The binder covers a patch of the ribosomal silencing factor RsfS from Bacillota where strands, loops and helices meet, mixing nonpolar and aromatic side chains with charged ones. It is a 93-residue minibinder that reaches this surface with two helices. All structures and binding outcomes here are computed, and none is measured.

Target sequence: MTALELAGKIVSCIDAKKGEDIKLLDVHDRTTLCDYFVIASGSSTPQLRAMADEIDEKLSELGIDARRREGWETADWLLLDYETVIVHLFRGEVREFYSLERLWRDAQEVDISNMVKPN

Starting binder sequence: HPERAMELLFRSPEAWERILRAIERGDGGGIDLARAKRLERRIWDRGISIFFLDPKYRRAEARGDEEEMEEYEERMEELLEELERLLEELERQ

Modelled complex:
Amino acid sequence: MTALELAGKIVSCIDAKKGEDIKLLDVHDRTTLCDYFVIASGSSTPQLRAMADEIDEKLSELGIDARRREGWETADWLLLDYETVIVHLFRGEVREFYSLERLWRDAQEVDISNMVKPN
Amino acid sequence: HPERAMELLFRSPEAWERILRAIERGDGGGIDLARAKRLERRIWDRGISIFFLDPKYRRAEARGDEEEMEEYEERMEELLEELERLLEELERQ
Repeated sequence: MTALELAGKIVSCIDAKKGEDIKLLDVHDRTTLCDYFVIASGSSTPQLRAMADEIDEKLSELGIDARRREGWETADWLLLDYETVIVHLFRGEVREFYSLERLWRDAQEVDISNMVKPN
Repeated sequence: HPERAMELLFRSPEAWERILRAIERGDGGGIDLARAKRLERRIWDRGISIFFLDPKYRRAEARGDEEEMEEYEERMEELLEELERLLEELERQ
């Protein structure tokens, strides 16, 4: 499975749980940490946990487990590290506070229209 | 501590961008790419650890557990020192 295919499945999981402002950043030429960042917002801690649980469940069915998981104590920011793809799920105000997408503001944003449900 | 960690982490993409541009120009012969990759992962892992220790510190503070507060603060300070050293090393690439 390519890193892009993995990122697409993650985006679809987030969308299935009504994640907002989903961004998929291609960072393969900006860092060696991963090929893609997936960044999304949720409106509540139960919603963030539901998004993370969906990702974990669907990828575990494919034999893919996160190398690192952080943030479940407060659930204002959940981090899932799948090596080639790193996922950040934020409550909205926390996302703006950290502004992680500014670290790679010149990174190419991937069109995700084929990974999410139409409006 | 989280604000200082974020400030330090902003230096990593800048250092890495310089390395990649040097390689594109054909000037990358003196660059140890494997070492630079290991440095970047260590930098990121330390930064992430600080970000997720801070809430634990705040919860210990809310409980009045001074012993836990001191343990988390000491750990975050150690990570910040490591983070700064690793960034300086990466920037020398």

Mutations are always in the binder. Each candidate is compared with the parent sequence, the best design up to that point.

In the starting binder, M6 on the first helix rests on target Y98 and L100. On the second helix, W44 touches target L33, and I48 touches target R68 and L79. What is the predicted verdict on M6Q/W44M/I48L? Detrimental. The candidate cannot be placed on the target with confidence, so its contacts are unknown. Added polarity, a lost ring or altered branching could each disturb nonpolar packing, but their effects cannot be separated. The parent sequence stays.

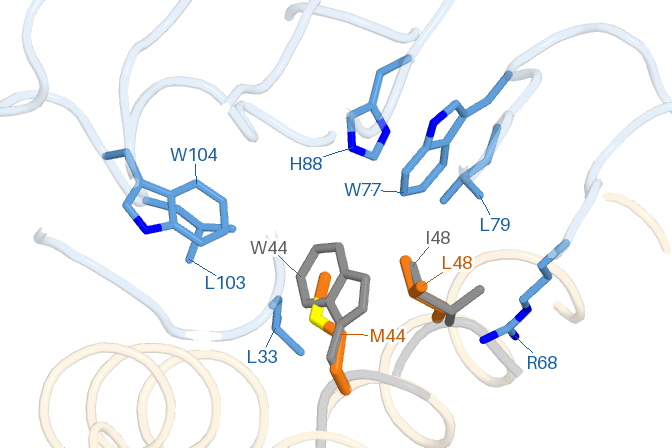
W44M and I48L near target L33, R68, W77 and L79, with old side chains gray, new ones orange and target residues blue. Dashes in these pictures mark polar contacts in a single prediction; the text follows the consensus of the predictions, so the two can differ.

Binder P55, in the second helix, only grazes target T74. How would you sum up the predicted binding consequence of P55I? A large improvement. I55 packs against target T74, D76, W77 and Y98. Binder D54 gains a hydrogen bond to target Y98, and binder P2 and L9 reach target Y98 and L103, though some contacts with target R67 and R68 go. Isoleucine probably fills space beside the aromatic rings while restoring the backbone hydrogen-bond donor that proline lacks. This candidate becomes the parent sequence.

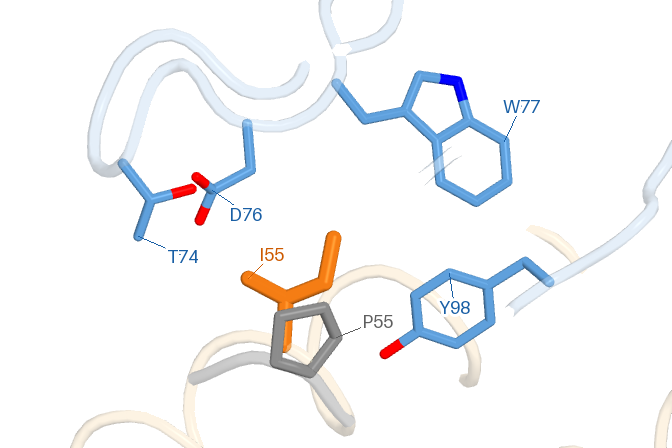
P55I beside target T74, D76, W77 and Y98, with the old binder laid onto the new pose.

Next door, binder F51 lies against target W77 and Y98. Is F51Y expected to keep, gain or lose binding? It is likely to lose a great deal, and is dropped. Y51 touches the same residues, so the contacts do not explain the fall. The added hydroxyl may be crowded, or shielded from water without a hydrogen-bond partner.

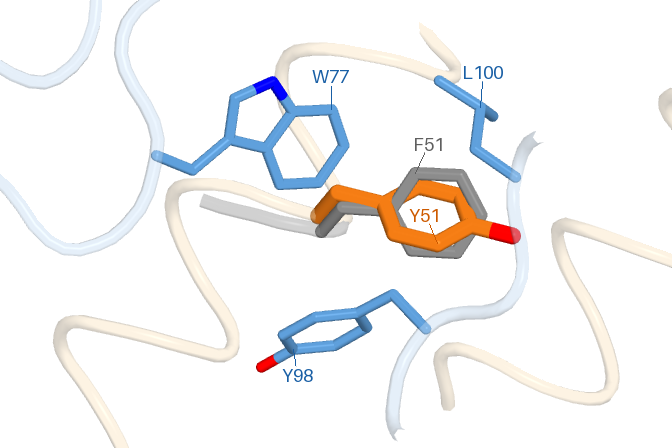
F51Y with target W77, Y98 and L100.

Binder D45, midway along the second helix, forms a salt bridge with target R68. In what direction, if any, would D45F move predicted binding? It stays about level. F45 packs on target R68 and L79, while binder R41 loses its hydrogen bond to the backbone of target L33. Arginine can pair with an acid or lie against a ring, so the new packing plausibly offsets the lost polar contacts. The parent sequence keeps D45.

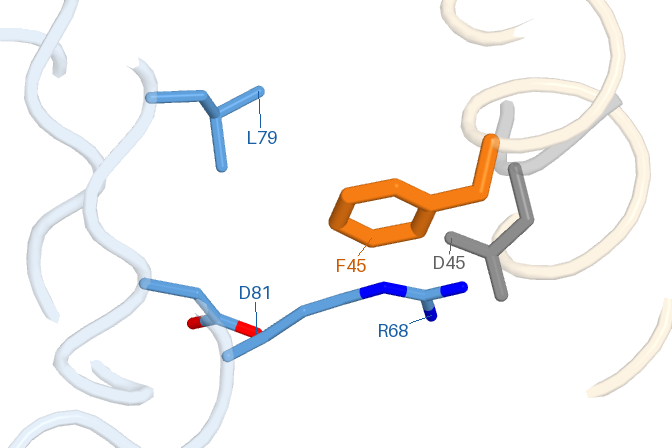
D45F with target R68, L79 and D81.

At the start of the first helix, binder P2 leans on target Y98. Is the interaction likely to be reinforced by P2L? No, it is likely undermined, and P2 stays. L2 finds no lasting target contact, and binder I55 loses target D76, although binder F51 picks up target L100. A compact side chain may sit against Y98 more readily than the longer leucine.

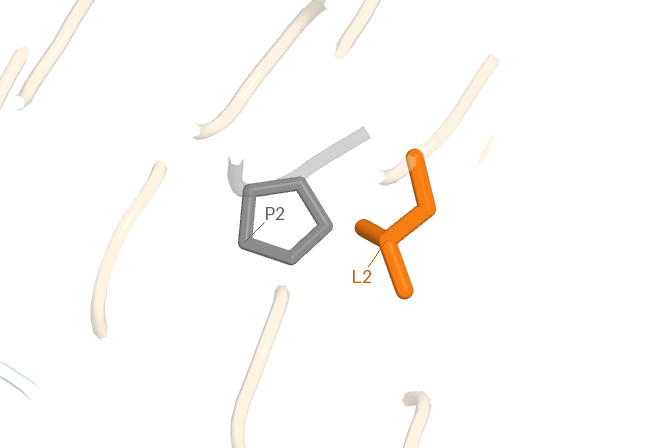
P2L, with the old binder laid onto the new pose and no target residue near enough to draw.

Binder F51 and I55 share target W77 and Y98, and I55 also touches target T74 and D76. Binder R59 packs on T74, hydrogen-bonds to its backbone and makes a salt bridge with D76. What is the predicted verdict on F51D/I55K/R59Q? Strongly detrimental, so the parent sequence stands. No reliable binding arrangement emerges. Putting charges where nonpolar side chains meet aromatic rings is a plausible cause, but the loss of arginine could also contribute.

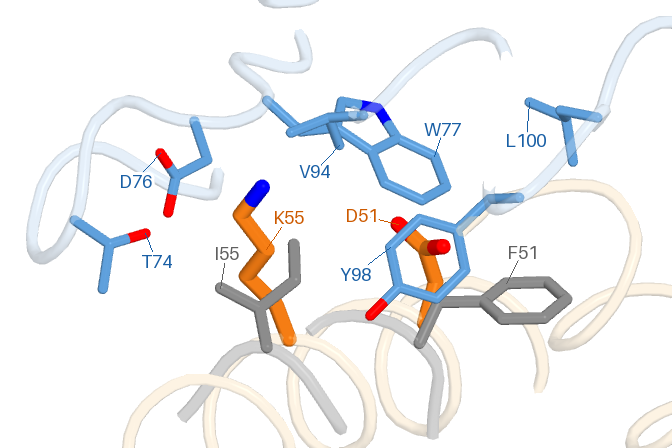
I55K and F51D near target D76, W77 and Y98, with the variant laid onto the earlier design's pose.

Binder E40, earlier in the second helix, hydrogen-bonds to target T31 and T32, including the T32 backbone, and packs on target T31 and L33. What is the predicted consequence of E40R? A steep decline. R40 holds only T31. Binder D45 regains bonds to target R67 and R68, but packing on target D76, Y98 and L100 thins. Glutamate accepts hydrogen bonds from hydroxyls and backbone amides, a role that arginine, a donor, probably cannot fill at this loop. E40 is retained.

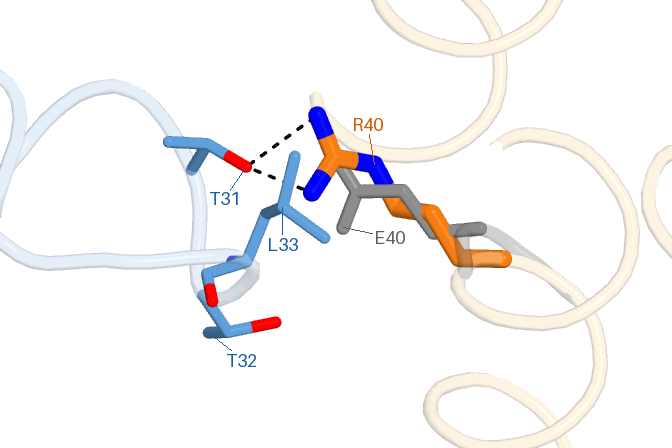
E40R at the target loop of T31, T32 and L33.

Binder D45 pairs with target R68, binder I48 sits on target W77 and L79, and binder D54 packs on and hydrogen-bonds to target Y98. Should D45W/I48Y/D54E be expected to keep, gain or lose binding? It is likely to keep about the same. W45 spreads over target L33, R68, L79, D81 and I86, and Y48 adds target L33 and H88. However, E54 hardly reaches Y98, and binder P2, E40 and R41 also lose contacts. Gains and losses may cancel, and the mutations are not adopted.

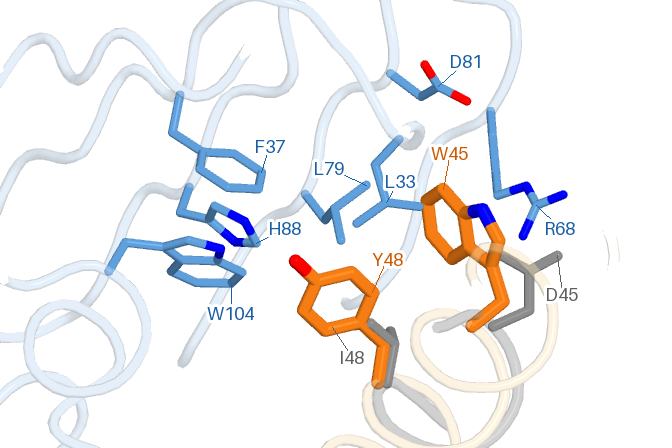
I48Y and D45W among target L33, R68, L79, D81 and H88.

Binder K37 touches target T32, D54 still holds target Y98, and R59 binds target T74 and D76. Which way, if any, would K37Y/D54S/R59Q move predicted binding? Sharply downward, leaving the parent sequence in place. Y37 keeps T32, but S54 loses steady contact, and Q59 merely packs on T74. Binder P2, F10 and W44 shed contacts too. Losing polar bonds to both Y98 and the T74/D76 loop may be the cause, though no mutation is isolated.

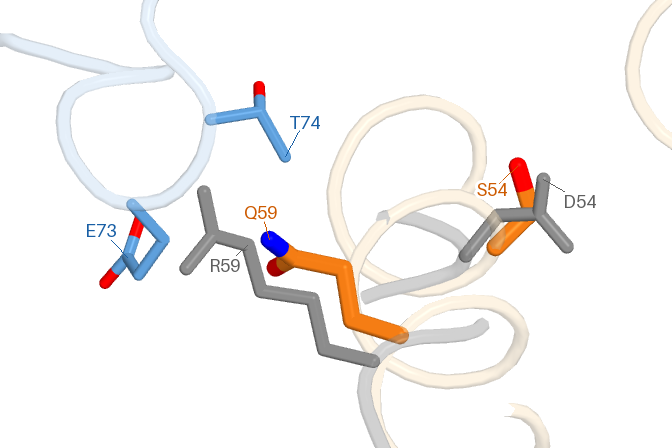
R59Q and D54S, with target E73 and T74 drawn and the old binder laid onto the new pose.

In the parent sequence, W44 packs among target L33, H88, L100 and W104. Is W44Y likely to reinforce the interaction? Yes, it is likely reinforced. Y44 packs on target L33, F37, I86 and W104 and hydrogen-bonds to H88. Tyrosine appears to suit a largely nonpolar pocket containing a histidine, since its ring keeps the packing and its hydroxyl has a partner. W44Y joins P55I in the parent sequence.

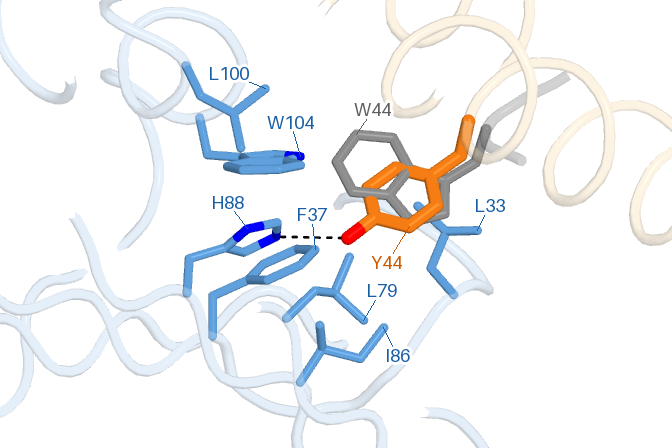
W44Y among target L33, F37, I86, H88 and W104.

Binder F10, on the first helix, covers target R102, L103 and R105. Binder D45 pairs with target R68, and R59 with target D76 beside T74. What is the predicted verdict on F10A/D45F/R59H? Beneficial. A10 only brushes L103, F45 packs on target R68 and L79, and H59 packs on T74 and hydrogen-bonds to D76. Evidently the design can manage without the F10 ring and these salt bridges. D45F alone changed little in an earlier parent sequence, and the source of this gain is unresolved. All three mutations carry forward.

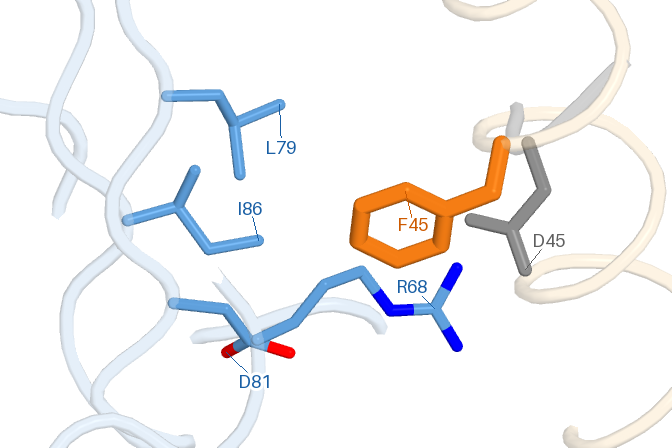
D45F with target R68, L79, D81 and I86.

Binder K56, late in the second helix, packs on target E73 and forms a salt bridge with it. In a word or two, what is the predicted binding consequence of K56Q? Essentially none. Q56 just skims target E73 and T74, and binder Y44 loses target W104. A salt bridge at the rim probably adds little because water competes for both charges. The parent sequence keeps K56.

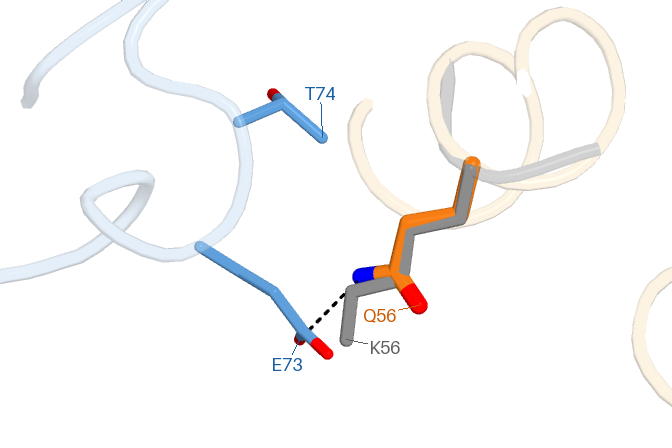
K56Q beside target E73 and T74.

Binder W16, on the first helix, touches target T32. On the second, I50 has no consistent target contact, and F52 lies on target E70, G71 and W77. Is W16M/I50T/F52H expected to keep, gain or lose binding? It is likely to gain. M16 keeps T32, T50 stays off the target, and H52 packs on E70 and W77 while hydrogen-bonding to the W77 backbone. Binder P13, L20 and I48 gain contacts, while M6 and Y44 lose some. The backbone bond is a plausible contributor, but the credit belongs to the set, which becomes the parent sequence.

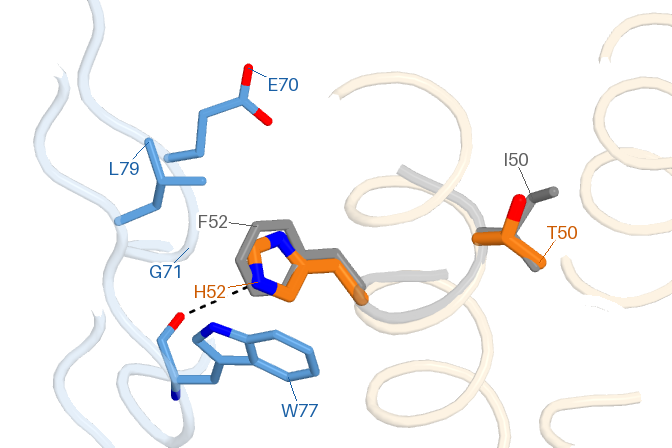
F52H and I50T, with target E70, G71, W77 and L79.

Binder P2 rests on target Y98, P13 on target W104, and H52 on target E70 and W77. In what direction, if any, would P2V/P13E/H52Y move predicted binding? In no clear direction. V2 keeps Y98, and E13 trades W104 for a hydrogen bond to target T31. Y52 hydrogen-bonds to the backbones of target E70 and W77, suggesting that either polar ring can serve here. Other packing shifts both ways, and the parent sequence is unchanged.

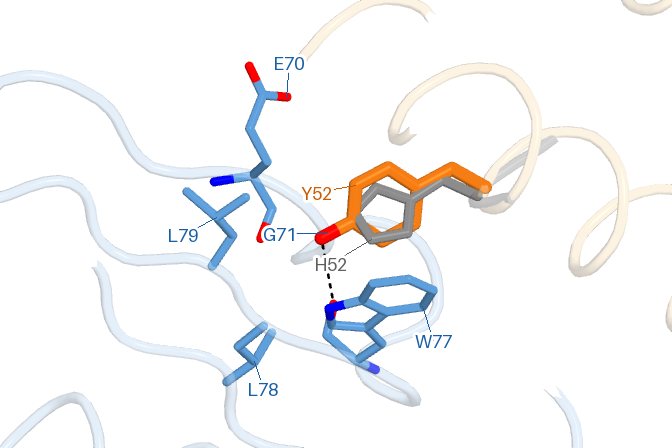
H52Y against target E70, G71, W77 and L79.

Binder I48 now nestles among target W77, L79, H88 and L100. Would I48E be likely to reinforce the interaction? No, it would likely undermine it. E48 keeps only W77 and L79, binder Y44 loses packing on H88, and binder H52 loses its backbone bond. A carboxylate is probably costly to bury in such nonpolar surroundings, so I48 remains.

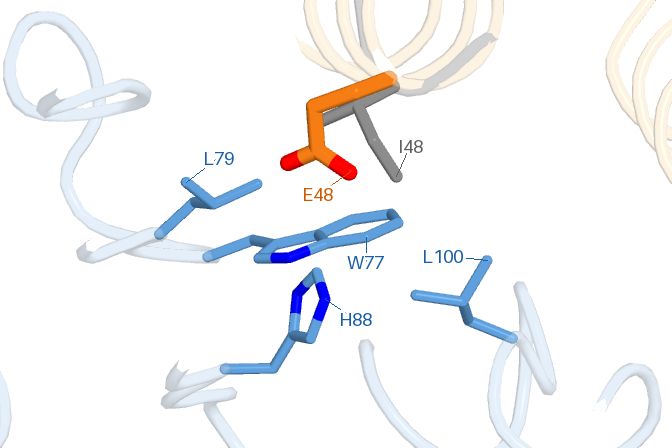
I48E among target W77, L79, H88 and L100.

Binder F51 still lies against target W77 and Y98. What is the predicted verdict on F51V? Detrimental, and F51 stays. V51 reaches both rings, but binder I48 loses target H88 and L100, and binder D54 loses packing on Y98. Valine probably underfills the site. Taken with F51Y, this suggests a need for a large ring without a polar tip.

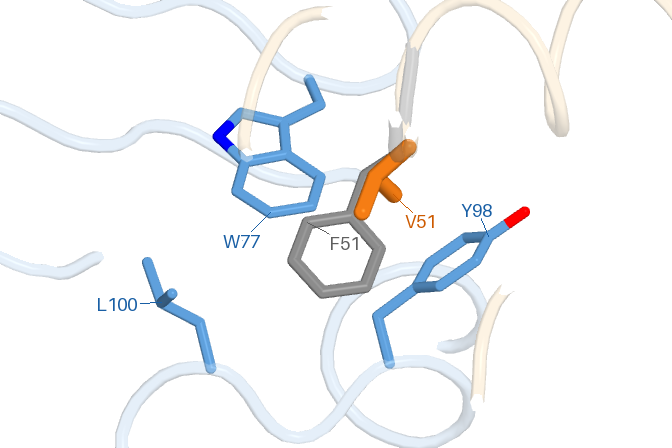
F51V with target W77, Y98 and L100.

The best design carries F10A/W16M/W44Y/D45F/I50T/F52H/P55I/R59H. Its modelled interface is confident, and its predicted binding is far better than that of the starting binder.

Final binder sequence: HPERAMELLARSPEAMERILRAIERGDGGGIDLARAKRLERRIYFRGISTFHLDIKYRHAEARGDEEEMEEYEERMEELLEELERLLEELERQ

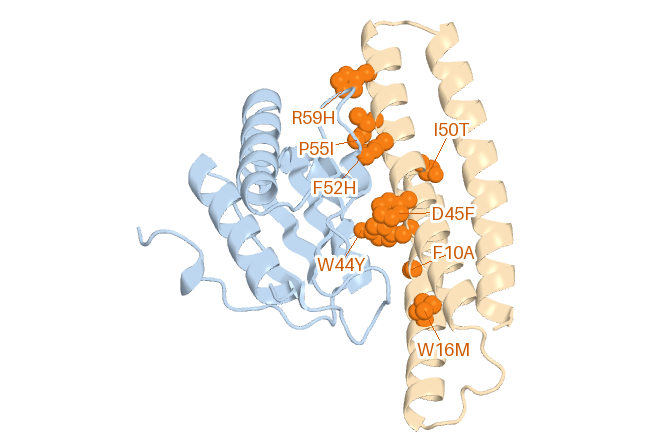
The whole final complex, with the target pale blue, the binder pale orange and side chains that differ from the start as orange spheres.

The predictions favor a second helix that lays nonpolar side chains across target W77, L79 and Y98: isoleucine at binder positions 48 and 55 and phenylalanine at 51. They also favor polar groups with definite partners, namely glutamate at 40 for the target T31/T32 loop and tyrosine at 44 for target H88. Histidine at binder 52 and 59 and aspartate at 54 add hydrogen bonds to the target W77 backbone, D76 and Y98, though their individual value is untested. Binder position 45 accepts an acid or an aromatic ring, and the salt bridge at 56 appears dispensable. The predictions disfavor proline at 55, arginine at 40, glutamate at 48, leucine at 2, and either a hydroxyl-bearing ring or a small side chain at 51.